User: The target is a PqqD family protein from Streptomyces.

Target sequence: MRVLPGRGVTATVLENGELLLSKAGGDTYKFAPHTAALWIALRQHDGDPAEAANALAELWNAECVLIRAELEMWVDELRAAELCRVEG

Starting antibody Fv, numbered sequentially along each chain: VH: EVQLVESGGGLVQPGGSLRLSCAASGFTFSNYPMHWVRQAPGKGLEWVAYINTYDGSTSYADSVKGRFTISADTSKNTAYLQMNSLRAEDTAVYYCARSMPIPGGDNHKGFTNLLAYWGQGTLVTVSS VL: DIQMTQSPSSLSASVGDRVTITCRASQSISSFLAWYQQKPGKAPKLLIYSASSLKSGVPSRFSGSRSGTDFTLTISSLQPEDFATYYCQQKEDLPLTFGQGTKVEIK

Predicted complex (target, then binder):
Amino acid sequence: MRVLPGRGVTATVLENGELLLSKAGGDTYKFAPHTAALWIALRQHDGDPAEAANALAELWNAECVLIRAELEMWVDELRAAELCRVEG
Amino acid sequence: EVQLVESGGGLVQPGGSLRLSCAASGFTFSNYPMHWVRQAPGKGLEWVAYINTYDGSTSYADSVKGRFTISADTSKNTAYLQMNSLRAEDTAVYYCARSMPIPGGDNHKGFTNLLAYWGQGTLVTVSS
Amino acid sequence: DIQMTQSPSSLSASVGDRVTITCRASQSISSFLAWYQQKPGKAPKLLIYSASSLKSGVPSRFSGSRSGTDFTLTISSLQPEDFATYYCQQKEDLPLTFGQGTKVEIK
Repeated sequence: MRVLPGRGVTATVLENGELLLSKAGGDTYKFAPHTAALWIALRQHDGDPAEAANALAELWNAECVLIRAELEMWVDELRAAELCRVEG
Repeated sequence: EVQLVESGGGLVQPGGSLRLSCAASGFTFSNYPMHWVRQAPGKGLEWVAYINTYDGSTSYADSVKGRFTISADTSKNTAYLQMNSLRAEDTAVYYCARSMPIPGGDNHKGFTNLLAYWGQGTLVTVSS
Repeated sequence: DIQMTQSPSSLSASVGDRVTITCRASQSISSFLAWYQQKPGKAPKLLIYSASSLKSGVPSRFSGSRSGTDFTLTISSLQPEDFATYYCQQKEDLPLTFGQGTKVEIK
């Protein structure tokens, strides 16, 4: 399973750590730094949610199963908004 | 484990005041918006208030604007609902709920409004 | 404000029946709709988010679908533990609004 940016979606990490996801010809969505870290971890781990959740759990000293569940729900919402796509 | 525990409910006369607390644990409090939702006896669910714990912005249902104030103390991992000028129609079980991760600004695009975790509720009764 | 019209307000069904509950939004909410189950004396429990995504641990007999502004919760084979009130909720924008609820009673 590999989570990728949606087609025509531009991702920008701002200096304050916020994430902007912009659809071509469409809306722009802004996410706080904690949420931006979910996206960044996916990018750093080839879109693999399991690897991203493991990395975030270690970084945040948190339970991986909880992080994984939240990451998956967030990915599902991004997919519903066409901000990401899933391969595999 | 995510836990939300409401407290502060009780019997109060019309025109009175009450402060509800929602003690949170199992997550980094400042990363998740908090909501209050109420349910009058035998009735449906009504959203009451929202606080973005990242930037402090708030929103209220029209039925409570000017009377209720939502706040948060990140050092105590606790959200509050200050209820003033209480009316009989405010009688309800009050739930706090945690949504998904905070967007860095505008949250009306649907990403922070999923009420994934709920407390067990605290009863507020407004009666003479 | 976005209004959610939920139907029916109540229903009775036998164990094993297929049950369908519908919600209509007064305007487009994309797929930003959640379904909750509430048993007497308990807090609501999230079942479905993003119109059709099943929350972890929720039985596969529950499903959700969307057609435009019409949303459907389906229980494919009703079980005794499914006796509850069900609510839809739009999460597109504030104020958050819920359907009026559907009470499901087991015959």

All structures and effects here come from a prediction model, not from binding measurements.

Light-chain Tyr49, in the framework, packs on target Met73 and Asp76 and hydrogen-bonds to Asp76. What does Tyr49Arg do?

Advisor: It ranks far worse, so the starting design stays the reference. With no reliable pose, the cause is uncertain, but a charge complementary to Asp76 seems no substitute for the ring.

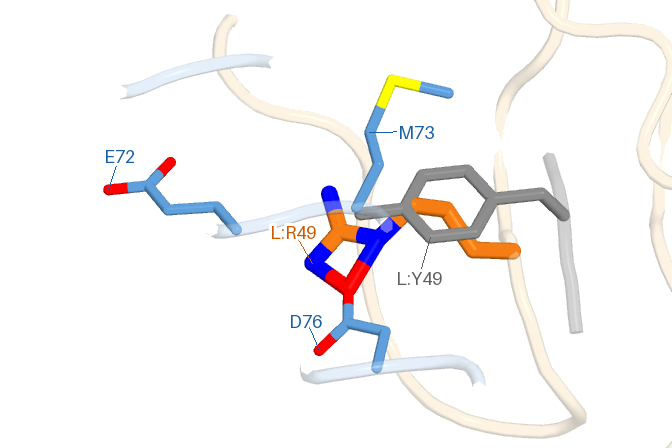
Light-chain Tyr49Arg, with the old side chain gray, the new one orange, and target Glu72, Met73 and Asp76 blue. Throughout, dashed lines are the polar contacts of just the one model drawn; the description keeps to bonds found in a majority of the models.

User: What about light-chain Tyr49Trp + Lys91His? Lys91 forms a salt bridge with target Glu77.

Advisor: This is a much poorer predicted binder, again without a trustworthy pose. Both acid-facing residues change, so neither can be singled out.

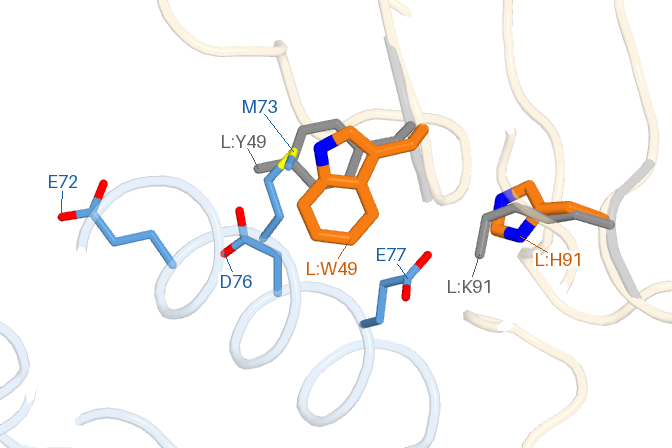
Light-chain Tyr49Trp + Lys91His, overlaid on the earlier pose, near target Met73, Asp76 and Glu77.

User: And heavy-chain Lys109Phe + light-chain Tyr49Ser? Lys109, in CDR-H3, grazes target Asp27 and Tyr29.

Advisor: The pair ranks worse. Phe109 finds no stable contact, and Ser49 only brushes target Asp76 and Glu77. Losing tyrosine's packing may hurt, though either mutation could contribute.

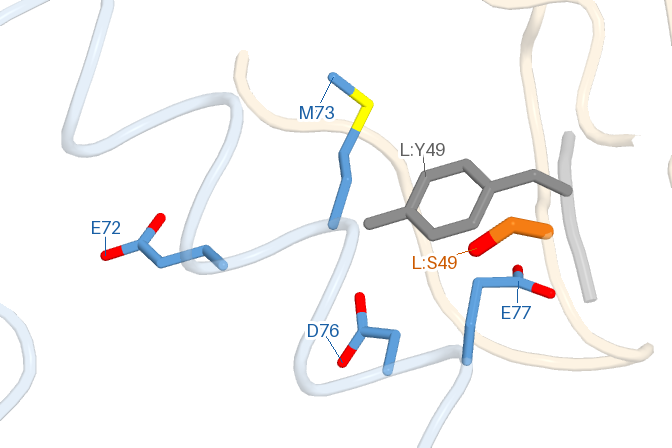
Light-chain Tyr49Ser near target Met73, Asp76 and Glu77.

User: Light-chain Ser53, in CDR-L2, hardly reaches target Asp76. How does Ser53Tyr fare?

Advisor: It is predicted to be helpful and becomes the reference. Tyr53 packs on Asp76, probably covering helix surface that serine is too short to reach.

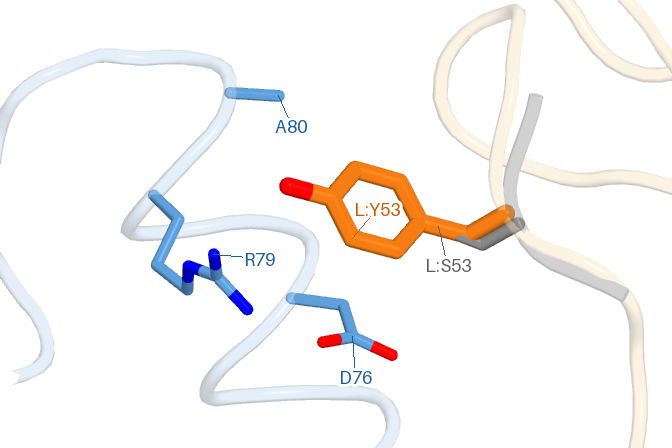
Light-chain Ser53Tyr near target Asp76, Arg79 and Ala80.

User: Heavy-chain Lys109 has no consistent target contact in this reference. What about Lys109Ser?

Advisor: The variant ranks worse. Serine makes no lasting contact either, so the contacts leave the drop unexplained.

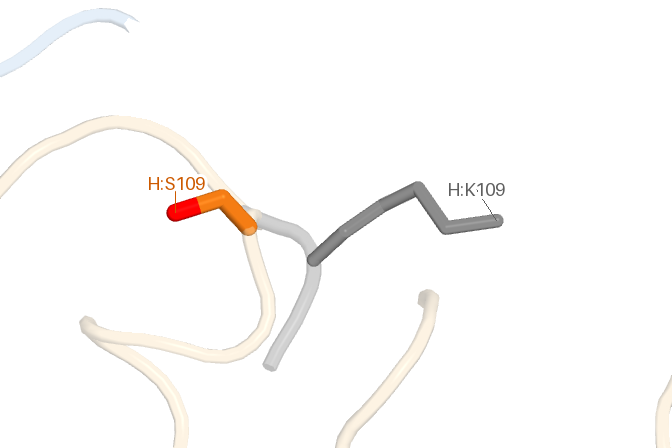
Heavy-chain Lys109Ser, with no target residue close enough to draw.

User: Next is heavy-chain Tyr54Trp + Pro101Leu. Tyr54, in CDR-H2, hydrogen-bonds to target Glu18 and packs on Ala32 and Pro33. Pro101, in CDR-H3, rests on target Thr35 and Trp74.

Advisor: Together they are predicted to be harmless, without improving on the reference. Trp54 trades the hydrogen bond for packing on Glu18, and Leu101 keeps proline's partners. Similar coverage may explain the tie.

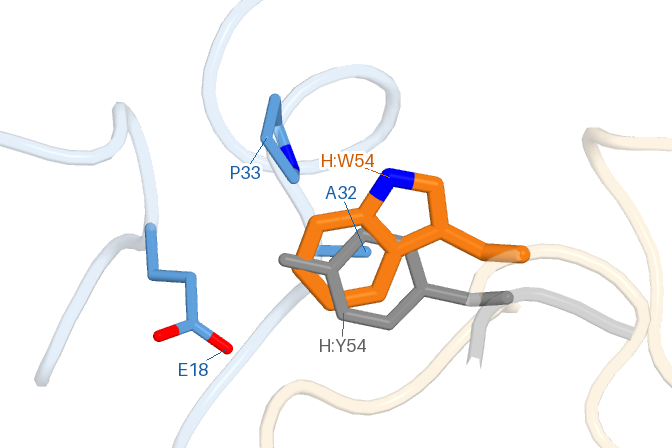
Heavy-chain Tyr54Trp near target Glu18, Ala32 and Pro33.

User: What about heavy-chain Tyr32Asp + Pro101Tyr? Tyr32, in CDR-H1, packs on and hydrogen-bonds to target Glu70.

Advisor: This is a better predicted binder, and both mutations join the reference. Asp32 has no steady contact, while Tyr101 packs on target Trp74. Heavy-chain Phe29 now meets target His34 and Trp60, as heavy-chain Asn31 loses its hold on His34. The new aromatic packing may outweigh the losses, but neither mutation can take the credit alone.

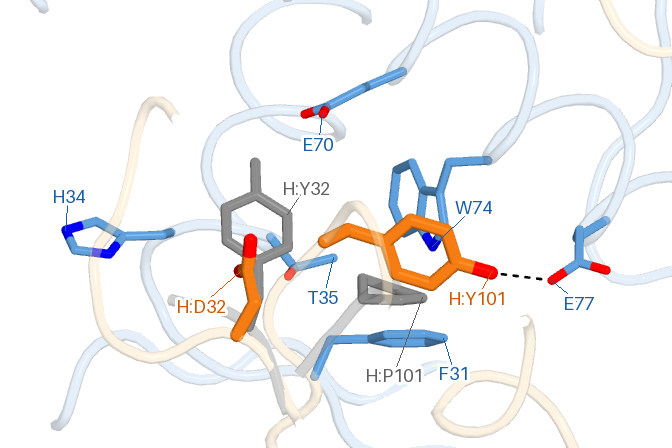
Heavy-chain Tyr32Asp + Pro101Tyr near target His34, Thr35, Glu70 and Trp74.

User: Heavy-chain Asn31 now just skims target His34. Does Asn31Gln matter?

Advisor: It ranks about the same and is not kept. Gln31 makes no stable contact, suggesting this position now contributes little.

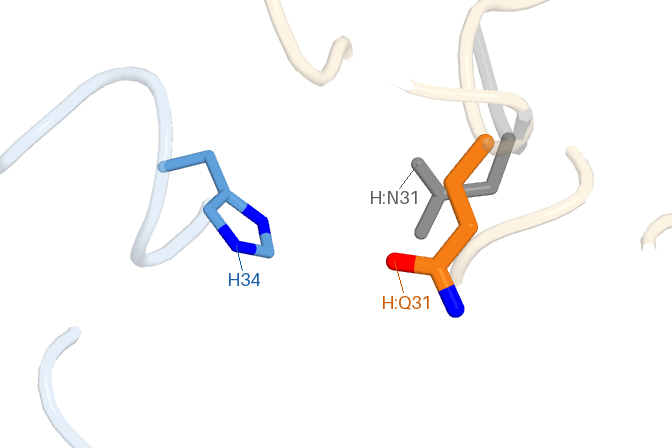
Heavy-chain Asn31Gln near target His34.

User: Light-chain Tyr53 lies against target Asp76. What happens with Tyr53Phe?

Advisor: The ranking is essentially unchanged, and tyrosine stays. Phe53 also packs on Asp76, so the ring probably matters more than the hydroxyl.

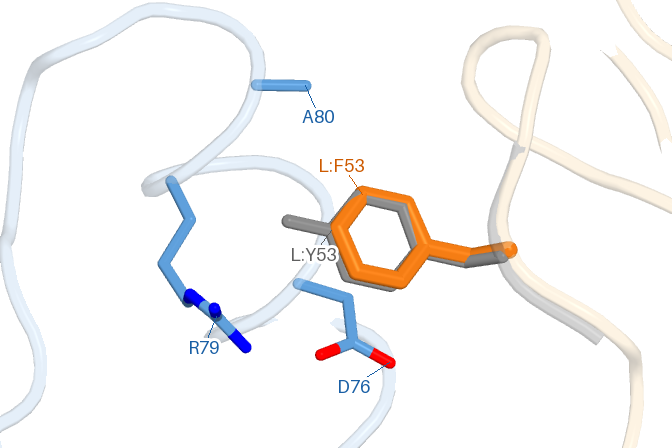
Light-chain Tyr53Phe near target Asp76, Arg79 and Ala80.

User: Consider heavy-chain Pro103Lys + light-chain Tyr49Lys. Pro103, in CDR-H3, grazes target Ala32 and Thr35. Tyr49 now packs on target Glu77 as well as Met73 and Asp76.

Advisor: That ranks far worse. Lys103 only skims the target. Lys49 forms a salt bridge with Asp76 but no longer packs on Glu77. Target Glu70 loses a hydrogen bond from heavy-chain Tyr117 and sits near the like-charged heavy-chain Asp32. Removing the ring may unsettle this helix face, though Lys103 could share the blame.

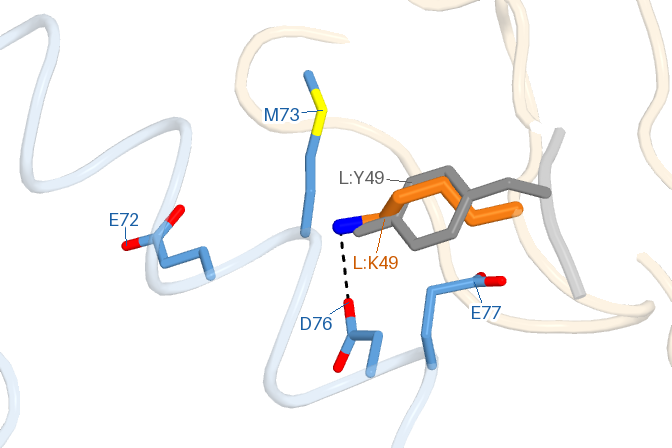
Light-chain Tyr49Lys near target Met73, Asp76 and Glu77.

User: What about heavy-chain Pro103Ile, at that same lightly touching position?

Advisor: It is predicted to be harmless, and proline stays. Isoleucine merely brushes target Lys30 and Ala32, so little seems gained or lost.

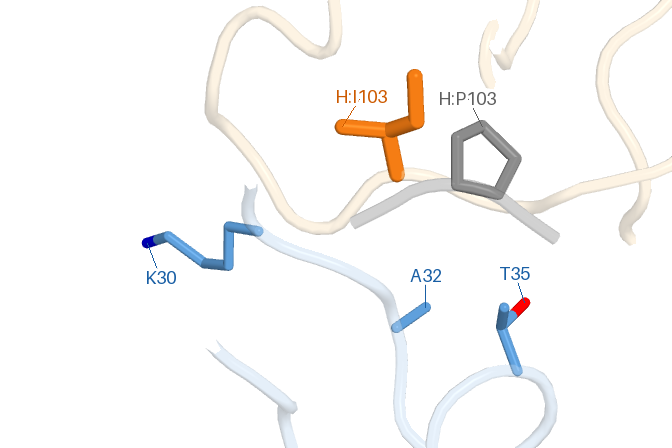
Heavy-chain Pro103Ile near target Lys30, Ala32 and Thr35.

User: And heavy-chain Tyr54Thr + Phe111Ser? Tyr54 still hydrogen-bonds to target Glu18, while Phe111, in CDR-H3, packs on target Tyr29, Phe31, Glu77, Leu78 and Leu83.

Advisor: The result is a far poorer predicted binder. Ser111 retains only Glu77, and Thr54 loses the hydrogen bond and its packing on target Ala32. Vacating a largely hydrophobic pocket is a plausible cause, but the two effects cannot be separated.

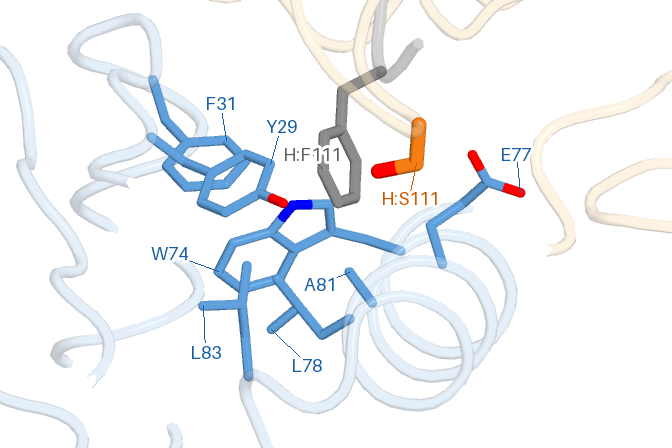
Heavy-chain Phe111Ser near target Tyr29, Phe31, Glu77, Leu78 and Leu83.

User: How about heavy-chain Tyr101Arg + Gly105Trp, both in CDR-H3? Tyr101 packs on target Trp74, and Gly105 scarcely touches target Lys30.

Advisor: They are predicted to be harmful. Arg101 leaves Trp74 for target Leu66 and Glu70, while Trp105 packs on target Lys30, Phe31 and Ala32. Those contacts may not repay the lost aromatic pairing, or tryptophan may strain the loop.

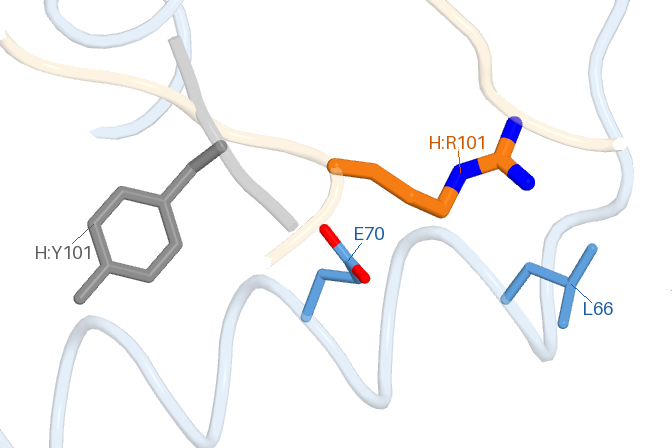
Heavy-chain Tyr101Arg near target Leu66 and Glu70, with the old binder overlaid on the new pose.

User: What does light-chain Tyr49Trp do alone, replacing the tyrosine against target Met73, Asp76 and Glu77?

Advisor: It ranks much worse. Tryptophan packs on the same residues, but the hydrogen bond to Asp76 disappears, as does the one from heavy-chain Tyr117 to target Glu70. The site appears to need tyrosine's particular shape and hydroxyl.

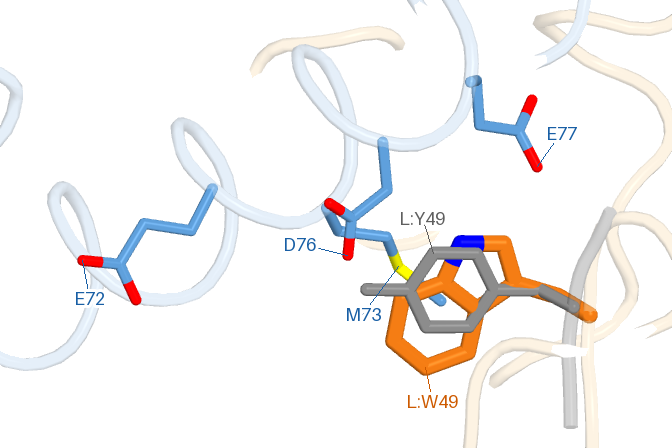
Light-chain Tyr49Trp near target Met73, Asp76 and Glu77.

User: Heavy-chain Gly104, in CDR-H3, lightly touches target Glu18, Lys30, Phe31 and Ala32. What about Gly104Ile?

Advisor: It ranks level with the reference, which keeps glycine. Ile104 packs on those residues and makes a backbone hydrogen bond with Lys30. There seems to be room for a side chain, but little reward.

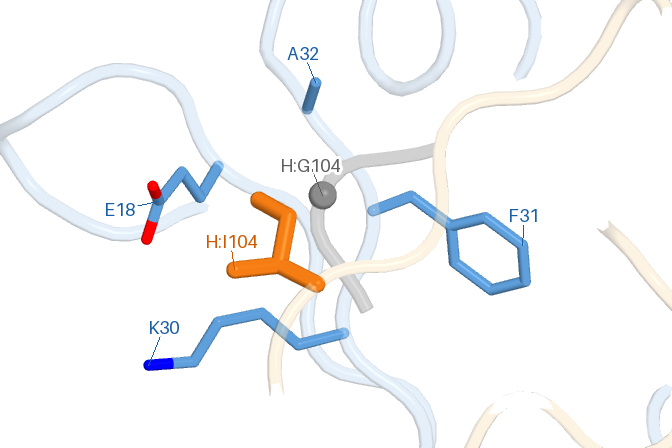
Heavy-chain Gly104Ile near target Glu18, Lys30, Phe31 and Ala32.

User: Heavy-chain Phe111 occupies the pocket of target Tyr29, Phe31, Glu77, Leu78 and Leu83. How does Phe111Leu do?

Advisor: It ranks better and becomes the reference. Leucine keeps all those partners except Leu83. Heavy-chain Tyr101 gains packing on target Thr35 and Leu38 and a hydrogen bond to the Glu70 backbone. A smaller hydrophobic residue may let the loop settle more snugly.

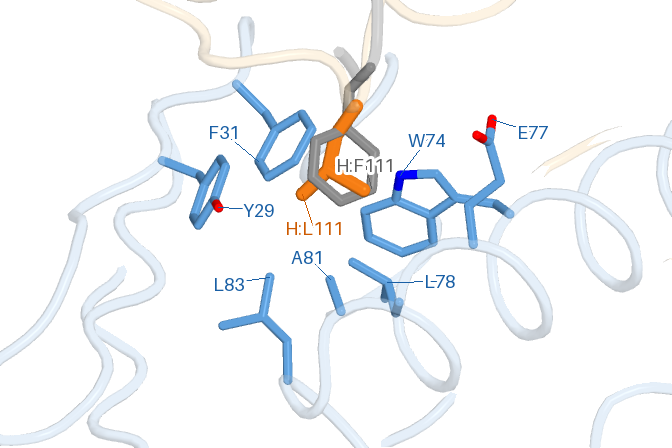
Heavy-chain Phe111Leu near target Tyr29, Phe31, Glu77, Leu78 and Leu83.

User: In this reference, heavy-chain Gly104 pairs backbone to backbone with target Lys30. What about Gly104Asp?

Advisor: This is a poorer predicted binder. Asp104 forms a salt bridge with Lys30, but the backbone bond goes, along with heavy-chain Ile102's hydrogen bond to target Thr35 and some neighboring packing. Since isoleucine was tolerated, the likely problem is a charge that pulls the loop out of place, rather than size.

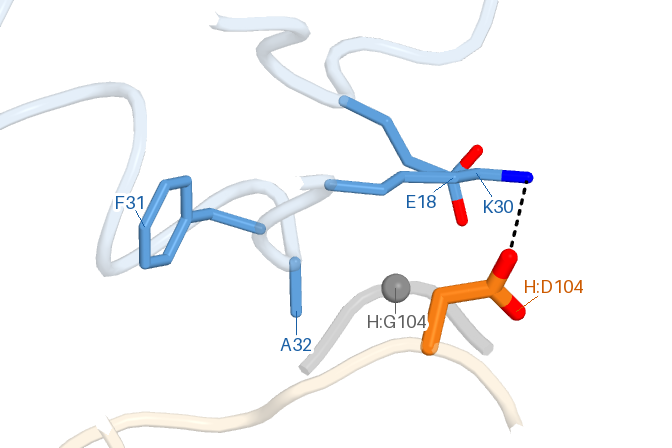
Heavy-chain Gly104Asp near target Glu18, Lys30, Phe31 and Ala32.

User: Which design is best overall, and what does this target want?

Advisor: The best carries light-chain Ser53Tyr and heavy-chain Tyr32Asp + Pro101Tyr + Phe111Leu. It ranks far better than the start, with a confidently predicted interface.

Its sequence: VH: EVQLVESGGGLVQPGGSLRLSCAASGFTFSNDPMHWVRQAPGKGLEWVAYINTYDGSTSYADSVKGRFTISADTSKNTAYLQMNSLRAEDTAVYYCARSMYIPGGDNHKGLTNLLAYWGQGTLVTVSS VL: DIQMTQSPSSLSASVGDRVTITCRASQSISSFLAWYQQKPGKAPKLLIYSASYLKSGVPSRFSGSRSGTDFTLTISSLQPEDFATYYCQQKEDLPLTFGQGTKVEIK

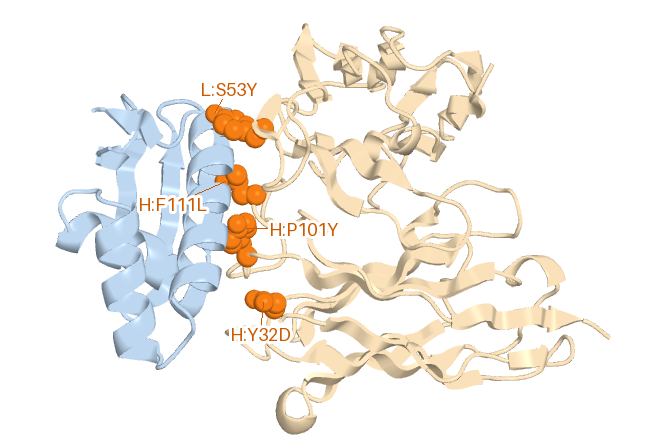
The final complex, with the target pale blue, the binder pale orange and the mutated side chains as orange spheres.

Along the target's acidic helix, the predictions favor light-chain Tyr49 against Met73, Asp76 and Glu77, with an aromatic ring at light-chain 53 on Asp76. Light-chain Lys91 supplies a salt bridge to Glu77, though it is never varied alone.

In CDR-H3, they favor a medium-sized hydrophobic residue at heavy-chain 111, leucine over phenylalanine, against target Tyr29, Phe31 and Leu78. Heavy-chain Tyr101, introduced together with Asp32, sits against target Trp74. The backbones of heavy-chain Ile102 and Gly104 pair with target Ala32 and Lys30, while heavy-chain Tyr54 covers target Glu18 and Pro33. Heavy-chain 31 and 103 tolerate Gln and Ile, respectively, without gain.

The predictions argue against replacing light-chain Tyr49, trimming heavy-chain Lys109 or Leu111 to serine, and trading ring packing or backbone hydrogen bonds for a salt bridge.